# Shaping a minibinder for a Butyrivibrio leucine-rich repeat protein

Our target is a leucine-rich repeat domain-containing protein from unclassified Butyrivibrio.

Here is the target sequence: MQCIDTDISSIDTGLFPKLRDLQIGGTKIDSIDLSNNPELEALDVSDTVIGNLDLSNNPKLMAVHCSNCDNLCSLDLKNNPHIQEISIDYSGISKLDVSGFSEINTVVCDMDDEILGCDERLILRRDK

And here is our starting minibinder: QLIKNSKVQWHNYYRFLVNMVVRLKKIEDSKEKEELIKEIKKYMDKIYELRKKEEVSKEEVKKIENKIDELYEKYKKIYKGEYDNLKFYRYQ

Here is the predicted structure of the unmutated complex.
């Protein structure tokens, strides 16, 4: 599911219990409740003012993109063991430990971000 | 002609550019690879600045889209990794 309206400020994800892919990047959504989306595999919240993500109910999540989320200062992935792709470039997040993610294949971050447990060949660093 | 700027449009174009660079970083180093990555990163930065505006010209959007098409053609000539479904779609 991709939201194409940049003025949208909310979405009721409980209406879509089988949702596997949610793209809300560039919208005005400032919070998202994912507790009713256990099948979620991909999430893109890039370019939003979201300040908190609760991913504790999304065990099948493989990709999370938080590019340009200035207000997002932490990302807790302890309940997301299948993560393969993470984007935190231009976010409030400056340190990410991926040493527990055996399937990680892509991390996008800022030049000065501290990424632990990842082969540098898998990291795309952006200049500021 | 000025149009209301769409963050979703620029987000989609930015993600496409990132996807190309990530794949290129996994292949063997070459001069062609280095130059293409450098050019793609330049347009990632350009998109980052353009998305901050409330309005943009249709002409500027079209120039960026045409440039992404050019970068994608160069990418397809040198990317020899595993098959993927990377395709560029203009925002509708």
């Amino acid at each position: 599911m991709q939201c194409i309206d940049t003025d949208i400020s909310s979405i009721d994800t409980g209406l879509f219990p089988k949702l596997r892919d949610l793209q809300i990047g560039g919208t005005k959504i400032d919070s998202i409740d994912l507790s009713n989306n256990p099948e979620l595999e991909a999430l893109d919240v890039s370019d939003t003012v979201i300040g908190n993500l609760d991913l504790s109910n999304n065990p099948k999540l493989m990709a999370v993109h938080c590019s340009n989320c200035d207000n997002l200062c932490s990302l807790d992935l302890k309940n997301n063991p299948h993560i393969q792709e993470i984007s935190i470039d231009y976010s409030g997040i400056s340190k990410l430990d991926v040493s527990g993610f055996s399937e990680i294949n892509t991390v996008v971050c800022d030049m000065d971000d501290e990424i632990l447990g990842c082969d540098e060949r898998l990291i795309l660093r952006r200049d500021k | 002609q000025l149009i209301k700027n769409s963050k979703v449009q620029w987000h989609n174009y930015y993600r496409f550019l990132v996807n190309m660079v990530v794949r290129l970083k996994k292949i063997e180093d070459s001069k062609e690879k280095e130059e293409l990555i450098k050019e793609i990163k330049k347009y990632m930065d350009k998109i980052y600045e353009l998305r901050k505006k409330e309005e943009v010209s249709k002409e500027e959007v079209k120039k960026i889209e045409n440039k992404i098409d050019e970068l994608y053609e160069k990418y397809k000539k040198i990317y020899k990794g595993e098959y993927d479904n990377l395709k560029f779609y203009r925002y509708q």

Every structure and binding outcome we discuss is a computed prediction, and nothing has been measured.

## Mutant 1: p.His11Gln, p.Arg15Met, p.Tyr48His

We begin with two mutations in the binder's first helix and one in its second. Together they are predicted to strengthen binding greatly.

His11 hydrogen-bonds to target Asp44. In a shifted pose, Gln11 stays against that aspartate but hydrogen-bonds to target Ser67 and Ser87, plausible partners for a flexible amide. Met15 gives up arginine's bond to target Ser87 and lies across target His65, Glu85 and Val108, a patch that may suit a pliable, nonpolar chain. His48 keeps tyrosine's contact with target Tyr90 but leaves Asn68. We cannot divide the credit, and all three mutations enter the running best.

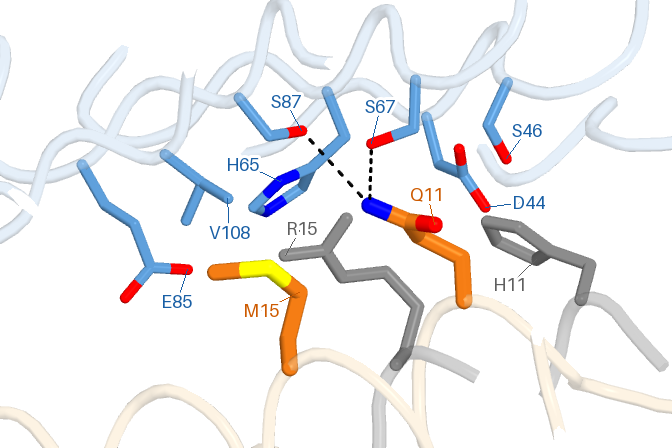
Here are p.His11Gln and p.Arg15Met, old side chains gray and new ones orange, with target residues including His65 and Ser87 in blue. Each close-up shows one of several predicted models, with close polar atoms joined by dashes; the discussion ignores those that don't recur across predictions.

## Mutant 2: p.Gln11His, p.Lys25Ile

With histidine back at 11 and isoleucine farther along the first helix, the binder is predicted to bind much more weakly than the running best. No reliable pose emerges, so we know only what is removed: glutamine's bonds to the target serines, and lysine's bond to the backbone of target Ile123. An isoleucine side chain cannot hydrogen-bond, but either mutation could be responsible.

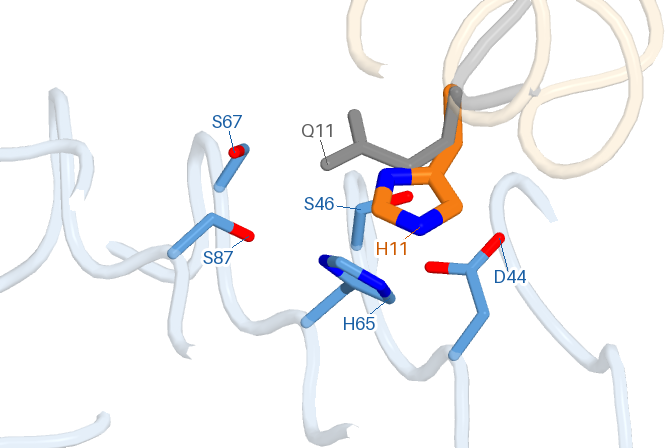
We see p.Gln11His overlaid on the earlier pose, near target Asp44, Ser67 and Ser87.

## Mutant 3: p.Val21Ala, p.Arg51Lys

One mutation in each helix is next, and the pair is predicted to weaken binding sharply. Ala21 still meets target Leu124. Lys51 keeps the salt bridge to target Asp47 but lacks arginine's hydrogen bond to Ser46. Notice that binder Gln11 also loses contact with target Asp44, His65 and Ser87, so the cost may lie partly away from the mutated sites.

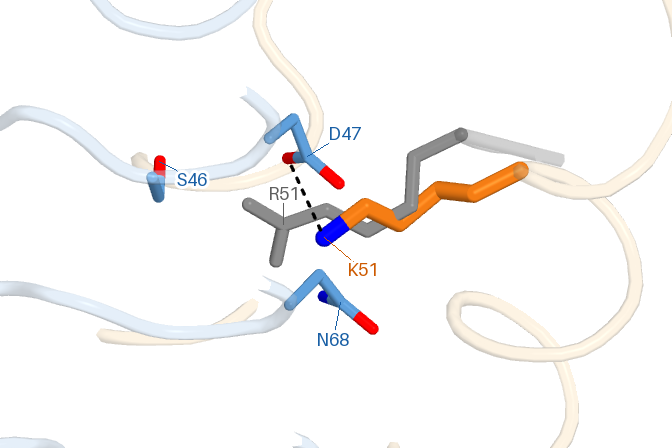
This is p.Arg51Lys beside target Ser46, Asp47 and Asn68.

## Mutant 4: p.Val18Ala, p.Asn19Arg

Changing these neighbors in the first helix is predicted to strengthen binding. Val18 rests against target Val108 and Leu124, which alanine only grazes. Asn19 hydrogen-bonds to target Glu85 and Thr106, whereas arginine forms a salt bridge with Glu85. Elsewhere, binder Lys7 gains contact with target Gly26 and Asp47, and binder Val8 with target Gln2.

Perhaps the charge pair anchors the helix while the smaller residue lets it settle, though we cannot separate the two. Both are carried forward in the new running best.

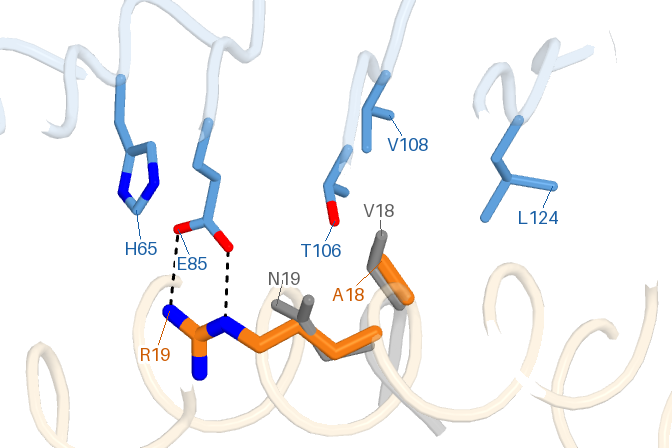
Here p.Asn19Arg and p.Val18Ala appear with target Glu85, Thr106, Val108 and Leu124.

## Mutant 5: p.Ala18Phe, p.Asn85Ser

Now take a large ring at 18 and a serine in a binder loop. This mutant is predicted to bind far more weakly, and it cannot be placed with confidence. Binder Asn85 has no lasting target contact to lose, so the likelier trouble is phenylalanine crowding target Val108 and Leu124.

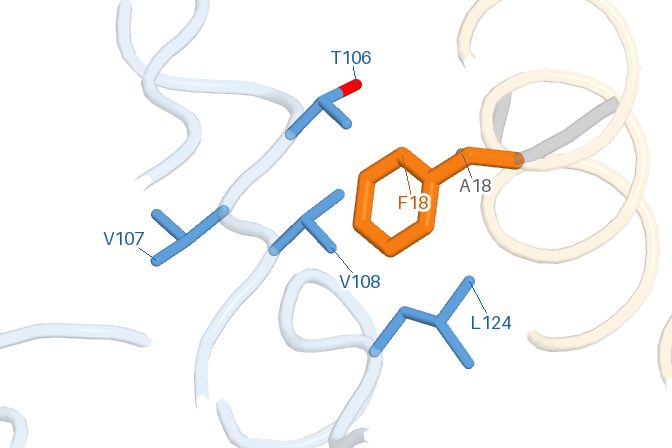
We overlay p.Ala18Phe on the earlier pose, beside target Val108 and Leu124.

## Mutant 6: p.Gln11Ser, p.Ala18Val

Shortening residue 11 while restoring valine at 18 is predicted to weaken binding. In the running best, Gln11 hydrogen-bonds to target Ser46, Ser67 and Ser87. Serine bonds to target Asp44 instead, presumably lacking the reach for that network. Val18 again presses on target Val108 and Leu124, the pose moves, and binder Lys7 leaves target Gly26 and Asp47.

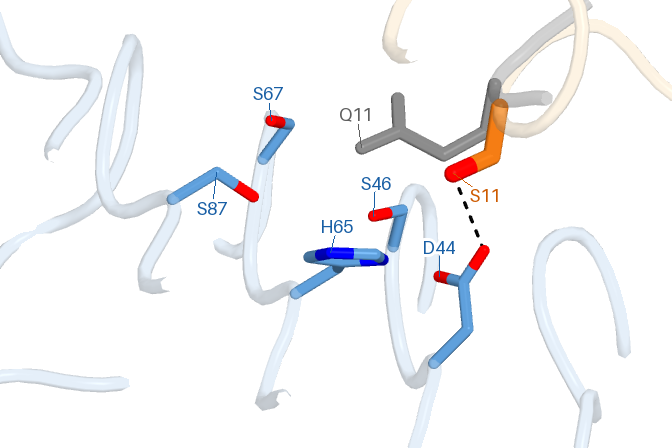
This is p.Gln11Ser among target Asp44, Ser46, Ser67 and Ser87.

## Mutant 7: p.Met15His, p.His48Tyr

What about histidine at 15 and the original tyrosine at 48? Binding is predicted to weaken greatly, with no dependable pose. Met15 lies over target His65, Glu85, Ser87 and Val108, and a rigid, polar ring may fit there poorly. The mutation facing target Tyr90 could contribute too.

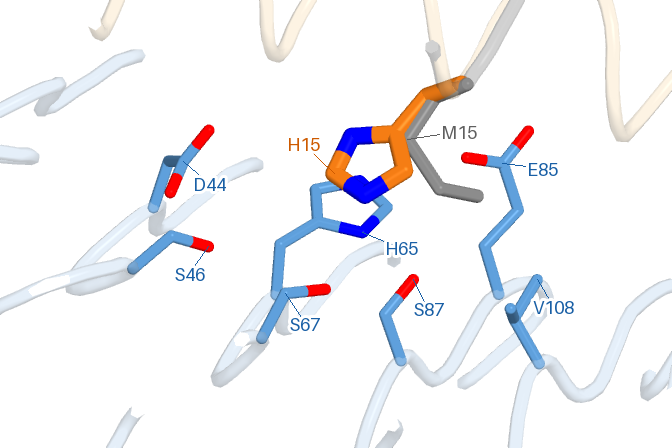
Here p.Met15His is shown with target His65, Glu85, Ser87 and Val108.

## Mutant 8: p.Lys7Leu, p.Met15Arg, p.Met44Ile

These three mutations give a binder predicted to bind much more weakly. Its placement is uncertain, so we reason from the old contacts. Leucine removes a positive charge beside target Asp47, and arginine adds one where methionine meets target Val108. In the second helix, branched isoleucine replaces a flexible chain lying against target Leu124 and Arg126. Any of these might matter.

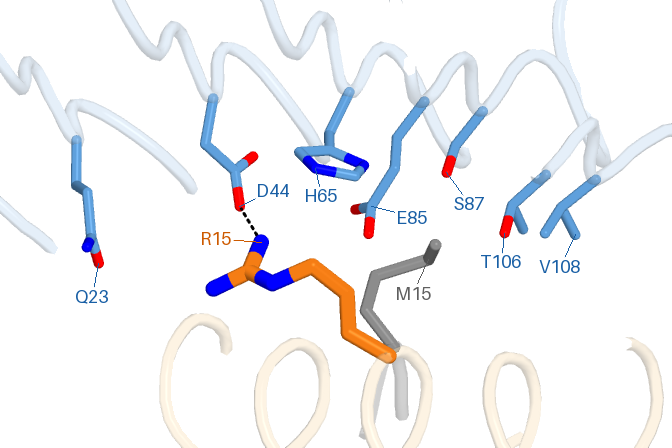
We see p.Met15Arg with target Asp44, His65, Glu85 and Val108.

## Mutant 9: p.Met44Phe, p.His48Ile

Both mutations sit in the second helix, and together they are predicted to weaken binding substantially. Yet Phe44 retains methionine's partners, target Leu124 and Arg126, and Ile48 still meets target Tyr90. The losses appear on the binder's first helix, where Lys7, Val8 and Val21 part from target Asp47, Gly25 and Leu124, respectively. Reshaping one helix may disturb how the other sits.

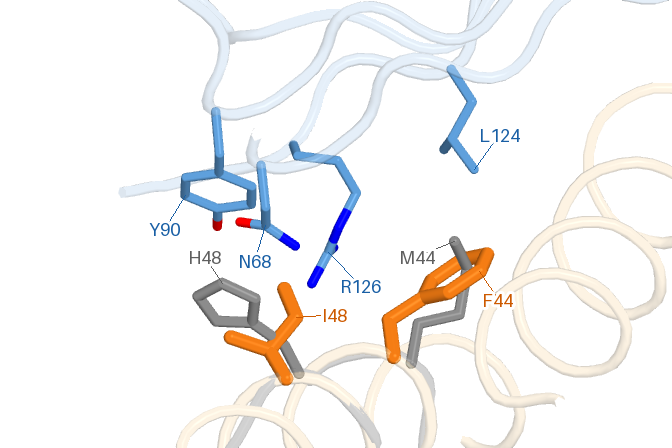
Here are p.Met44Phe and p.His48Ile with target Asn68, Tyr90, Leu124 and Arg126.

## Mutant 10: p.Gln11Glu, p.Arg19Met, p.Asn85Leu

Two charge changes accompany a loop mutation, and the result is predicted to bind far more weakly. We have no trustworthy pose, but electrostatics offers a reading. Glu11 would put a negative charge next to target Asp44, while Met19 cannot form the salt bridge to target Glu85. Neither seems suited to this acidic surface.

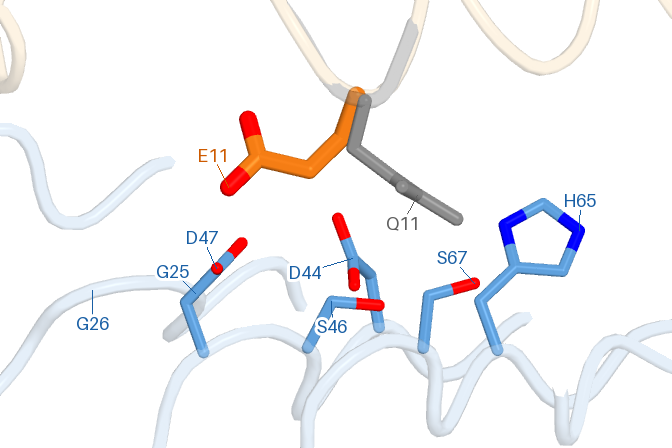
This overlay on the earlier pose shows p.Gln11Glu near target Asp44, Ser46 and Asp47.

## Mutant 11: p.Val21Arg, p.Arg23Gln

The first helix gains one arginine and loses another, an exchange predicted to weaken binding. Like valine, Arg21 touches target Leu124, but it brings positive charge close to target Arg126, as binder Lys41 now does too. Repulsion is a reasonable inference. Gln23 gives up only a glancing contact with target Asn105 and Thr106.

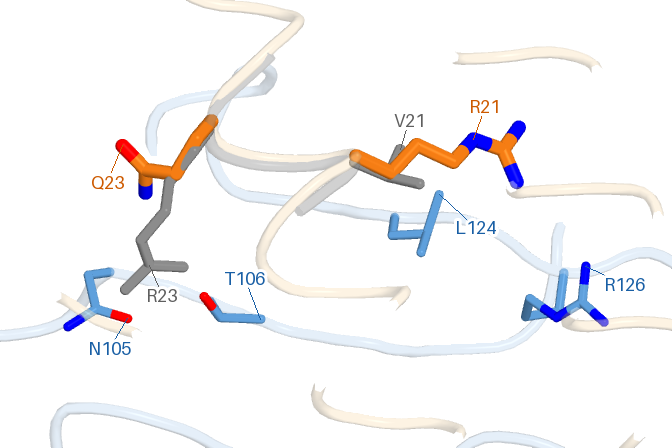
We see p.Val21Arg and p.Arg23Gln alongside target Asn105, Thr106, Leu124 and Arg126.

## Mutant 12: p.Ser6Val, p.Val8Pro

Around the start of the first helix, valine and proline are predicted to leave binding about the same. Pro8 drops valine's contacts with target Gln2, Gln23 and Gly25. In the preceding loop, Val6 finds a nonpolar partner in target Ile4, where serine has no steady contact. The gain may offset the loss, and we keep the running best.

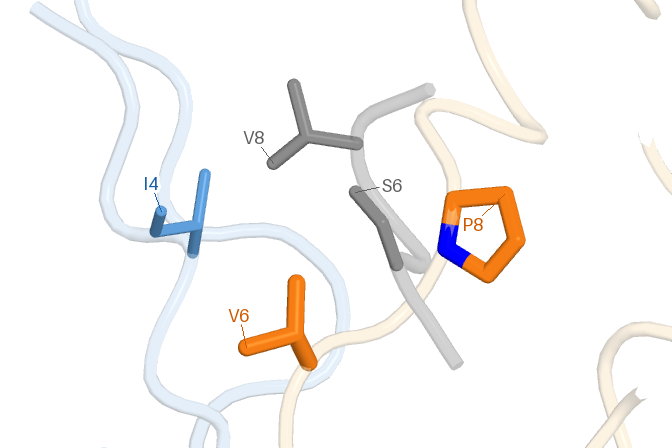
Here are p.Val8Pro and p.Ser6Val with target Ile4, the old binder overlaid on the new pose.

## Mutant 13: p.Met15Thr, p.Asp45Tyr, p.Asn85His

This combination spans both helices and a loop, and is predicted to weaken binding severely. No convincing complex emerges. Short, branched threonine probably cannot cover methionine's patch around target His65 and Val108. Tyrosine also removes the charge that pairs binder Asp45 with target Arg126, so we have two plausible causes.

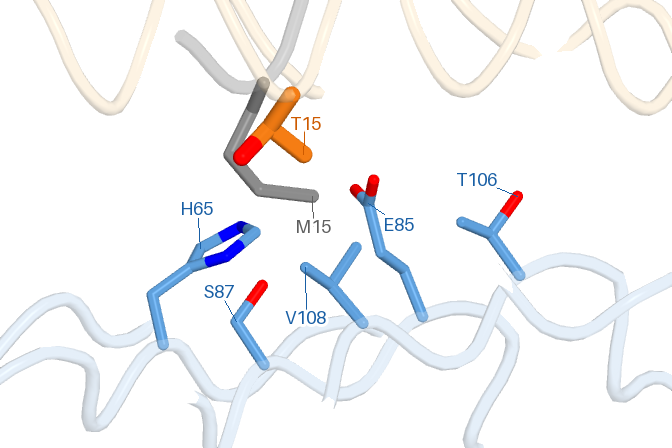
This is p.Met15Thr with target His65, Glu85, Ser87 and Val108.

## Mutant 14: p.Asn85Ser, p.Tyr89His

With these two loop mutations, predicted binding is essentially unchanged, and neither is kept. Binder residue 85 still has no steady partner. His89 loses tyrosine's contacts with target Gln23 and His65, but binder Tyr91 now meets that glutamine, perhaps compensating. Tolerance of Ser85 here supports our suspicion of Phe18 in mutant 5.

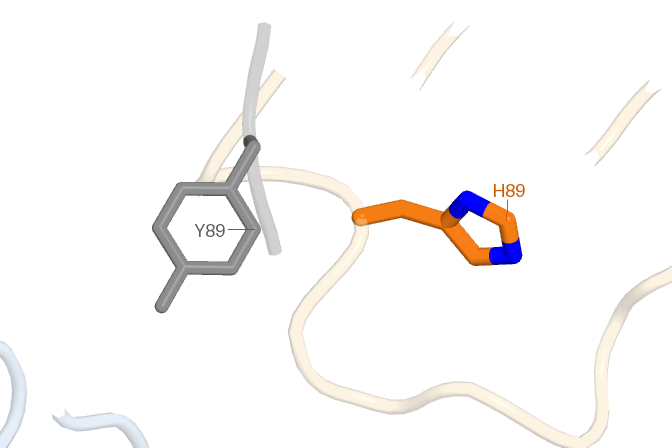
We see p.Tyr89His, the old binder overlaid on the new pose, with no target residue near enough to draw.

## Mutant 15: p.Met15Leu, p.Val22Asp, p.Asn85Gly

Put leucine and aspartate in the first helix and glycine in the loop, and the binder is predicted to bind much more weakly. Its pose is unresolved. Leucine stays nonpolar but is branched, so it may fit methionine's site poorly. Asp22 puts a charge where valine touches target Leu122, which could be just as costly.

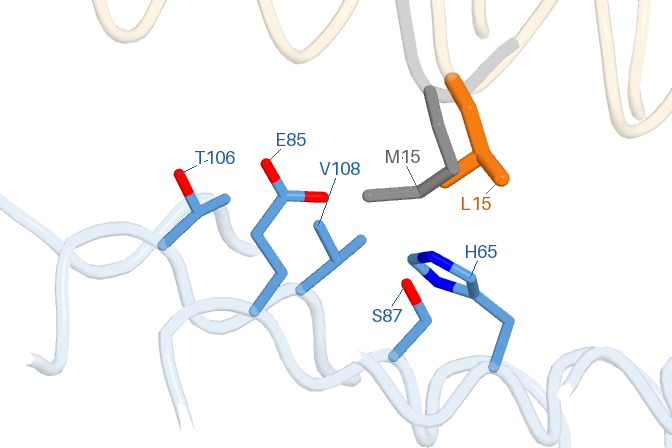
Here p.Met15Leu appears beside target His65, Glu85 and Val108.

## Mutant 16: p.Met15Arg, p.Arg23Lys, p.His48Tyr

Restoring the starting residues at 15 and 48, with lysine at 23, is predicted to weaken binding greatly. Arg15 forms a salt bridge with target Asp44 but keeps only His65 among methionine's partners. Tyr48 touches target Asn68 as well as Tyr90, while Lys23 has no stable contact. The pose shifts, and binder Lys7 and Val8 lose contacts. A new salt bridge apparently need not repay the packing it displaces.

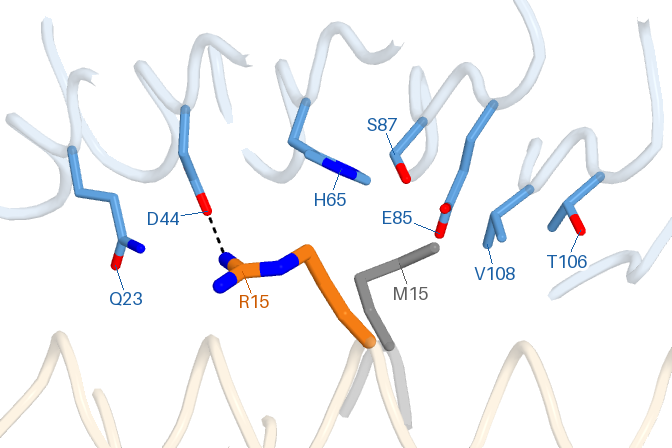
This view shows p.Met15Arg with target Asp44, His65 and Glu85.

## Mutant 17: p.Gln11Ser, p.His48Phe

Serine returns at 11, now with phenylalanine at 48, and this mutant is predicted to bind more weakly. Ser11 touches target Asp44 and hydrogen-bonds to His65, again missing the target serines. Phe48 keeps target Tyr90 and adds Asn68. Both Ser11 mutants shift the pose and lose contacts at binder Lys7 and Val8, suggesting that glutamine helps position the helix.

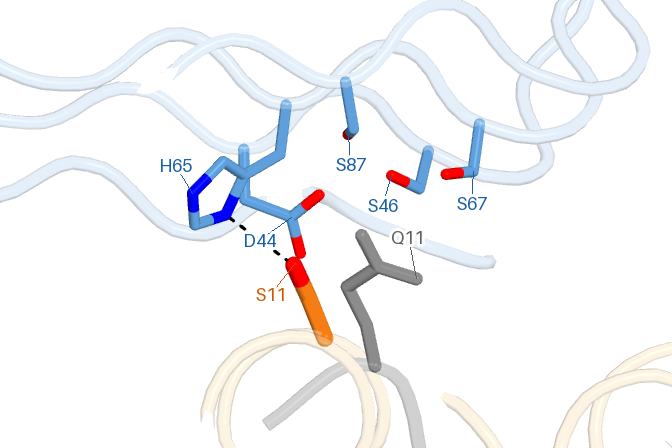
We see p.Gln11Ser with target Asp44, His65, Ser67 and Ser87.

## Mutant 18: p.Val8Ile, p.Met15Gly, p.Ala18Ser

Three mutations along the first helix are predicted to weaken binding drastically, leaving no reliable pose. Glycine removes the side chain covering target His65 and Val108, and it tends to destabilize helices. That is a likely cause, although Ile8 also adds bulk near target Gly25, and Ser18 adds polarity near target Leu124.

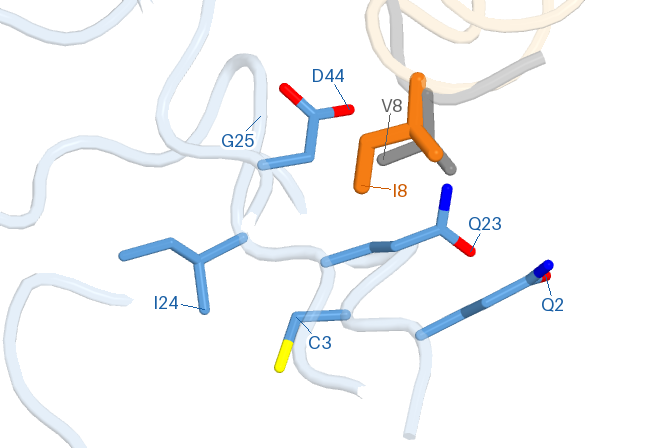
Here p.Val8Ile is overlaid on the earlier pose, near target Gln2, Gln23 and Gly25.

## Mutant 19: p.Ala18Pro, p.Tyr89Phe

With proline inside the first helix and phenylalanine in the loop, the binder is predicted to bind far more weakly. Pro18 contacts target Val108 and Leu124 more fully than alanine, but it cannot donate a backbone hydrogen bond and may distort the helix. Phe89 leaves target Gln23 and His65 and merely brushes Glu85. The pose moves, again costing binder Lys7 its contacts.

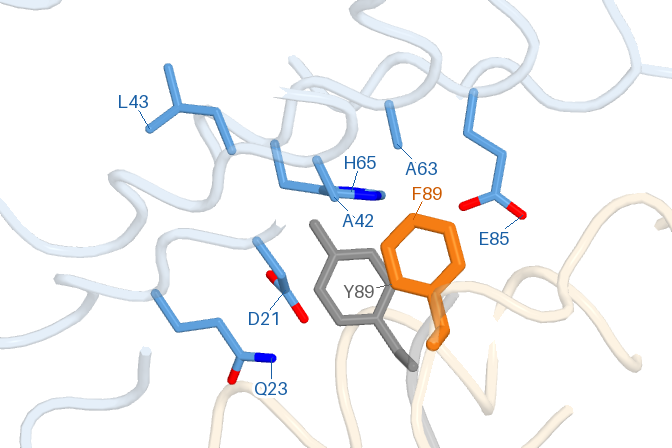
This is p.Tyr89Phe with target Gln23, His65 and Glu85.

## The final design and what the predictions favor

Our overall best is mutant 4, carrying p.His11Gln, p.Arg15Met, p.Val18Ala, p.Asn19Arg and p.Tyr48His. It is predicted to bind much more tightly than the starting design, with a confidently modelled interface.

Here is its sequence: QLIKNSKVQWQNYYMFLARMVVRLKKIEDSKEKEELIKEIKKYMDKIHELRKKEEVSKEEVKKIENKIDELYEKYKKIYKGEYDNLKFYRYQ

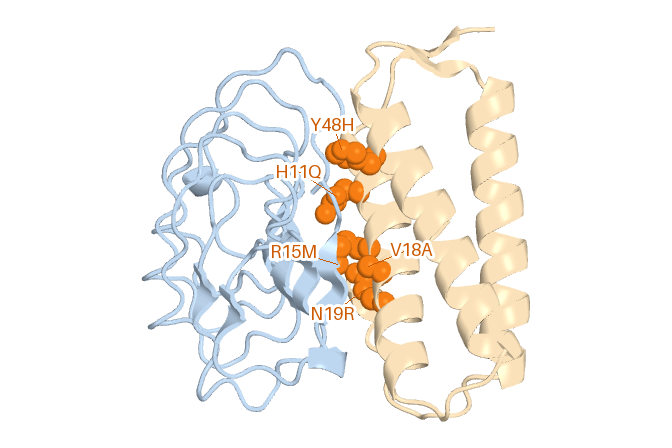
The whole final complex shows the target in pale blue, the binder in pale orange and side chains that differ from the start as orange spheres.

So what does this target want? Our mutations always come in groups, so each preference is an inference. On the binder's first helix, the predictions favor a long, neutral hydrogen-bonding side chain at 11, with glutamine reaching target Ser46, Ser67 and Ser87. They favor flexible, nonpolar methionine at 15, since every mutant replacing it is predicted to bind far more weakly. Next come a small Ala18, a positive Arg19 facing target Glu85, and nonpolar Val21 and Val22 against target Leu124 and Leu122.

On the second helix, the favored design sets Met44 and His48 against target Leu124 and Tyr90, and pairs Asp45 and Arg51 with the opposite charges of target Arg126 and Asp47. Binder positions 6, 8, 85 and 89 tolerate some change.

The predictions argue against negative charge at binder positions 11 and 22, positive charge at 21, and bulk or proline at 18. They also disfavor gaining a local contact at the price of unseating the first helix.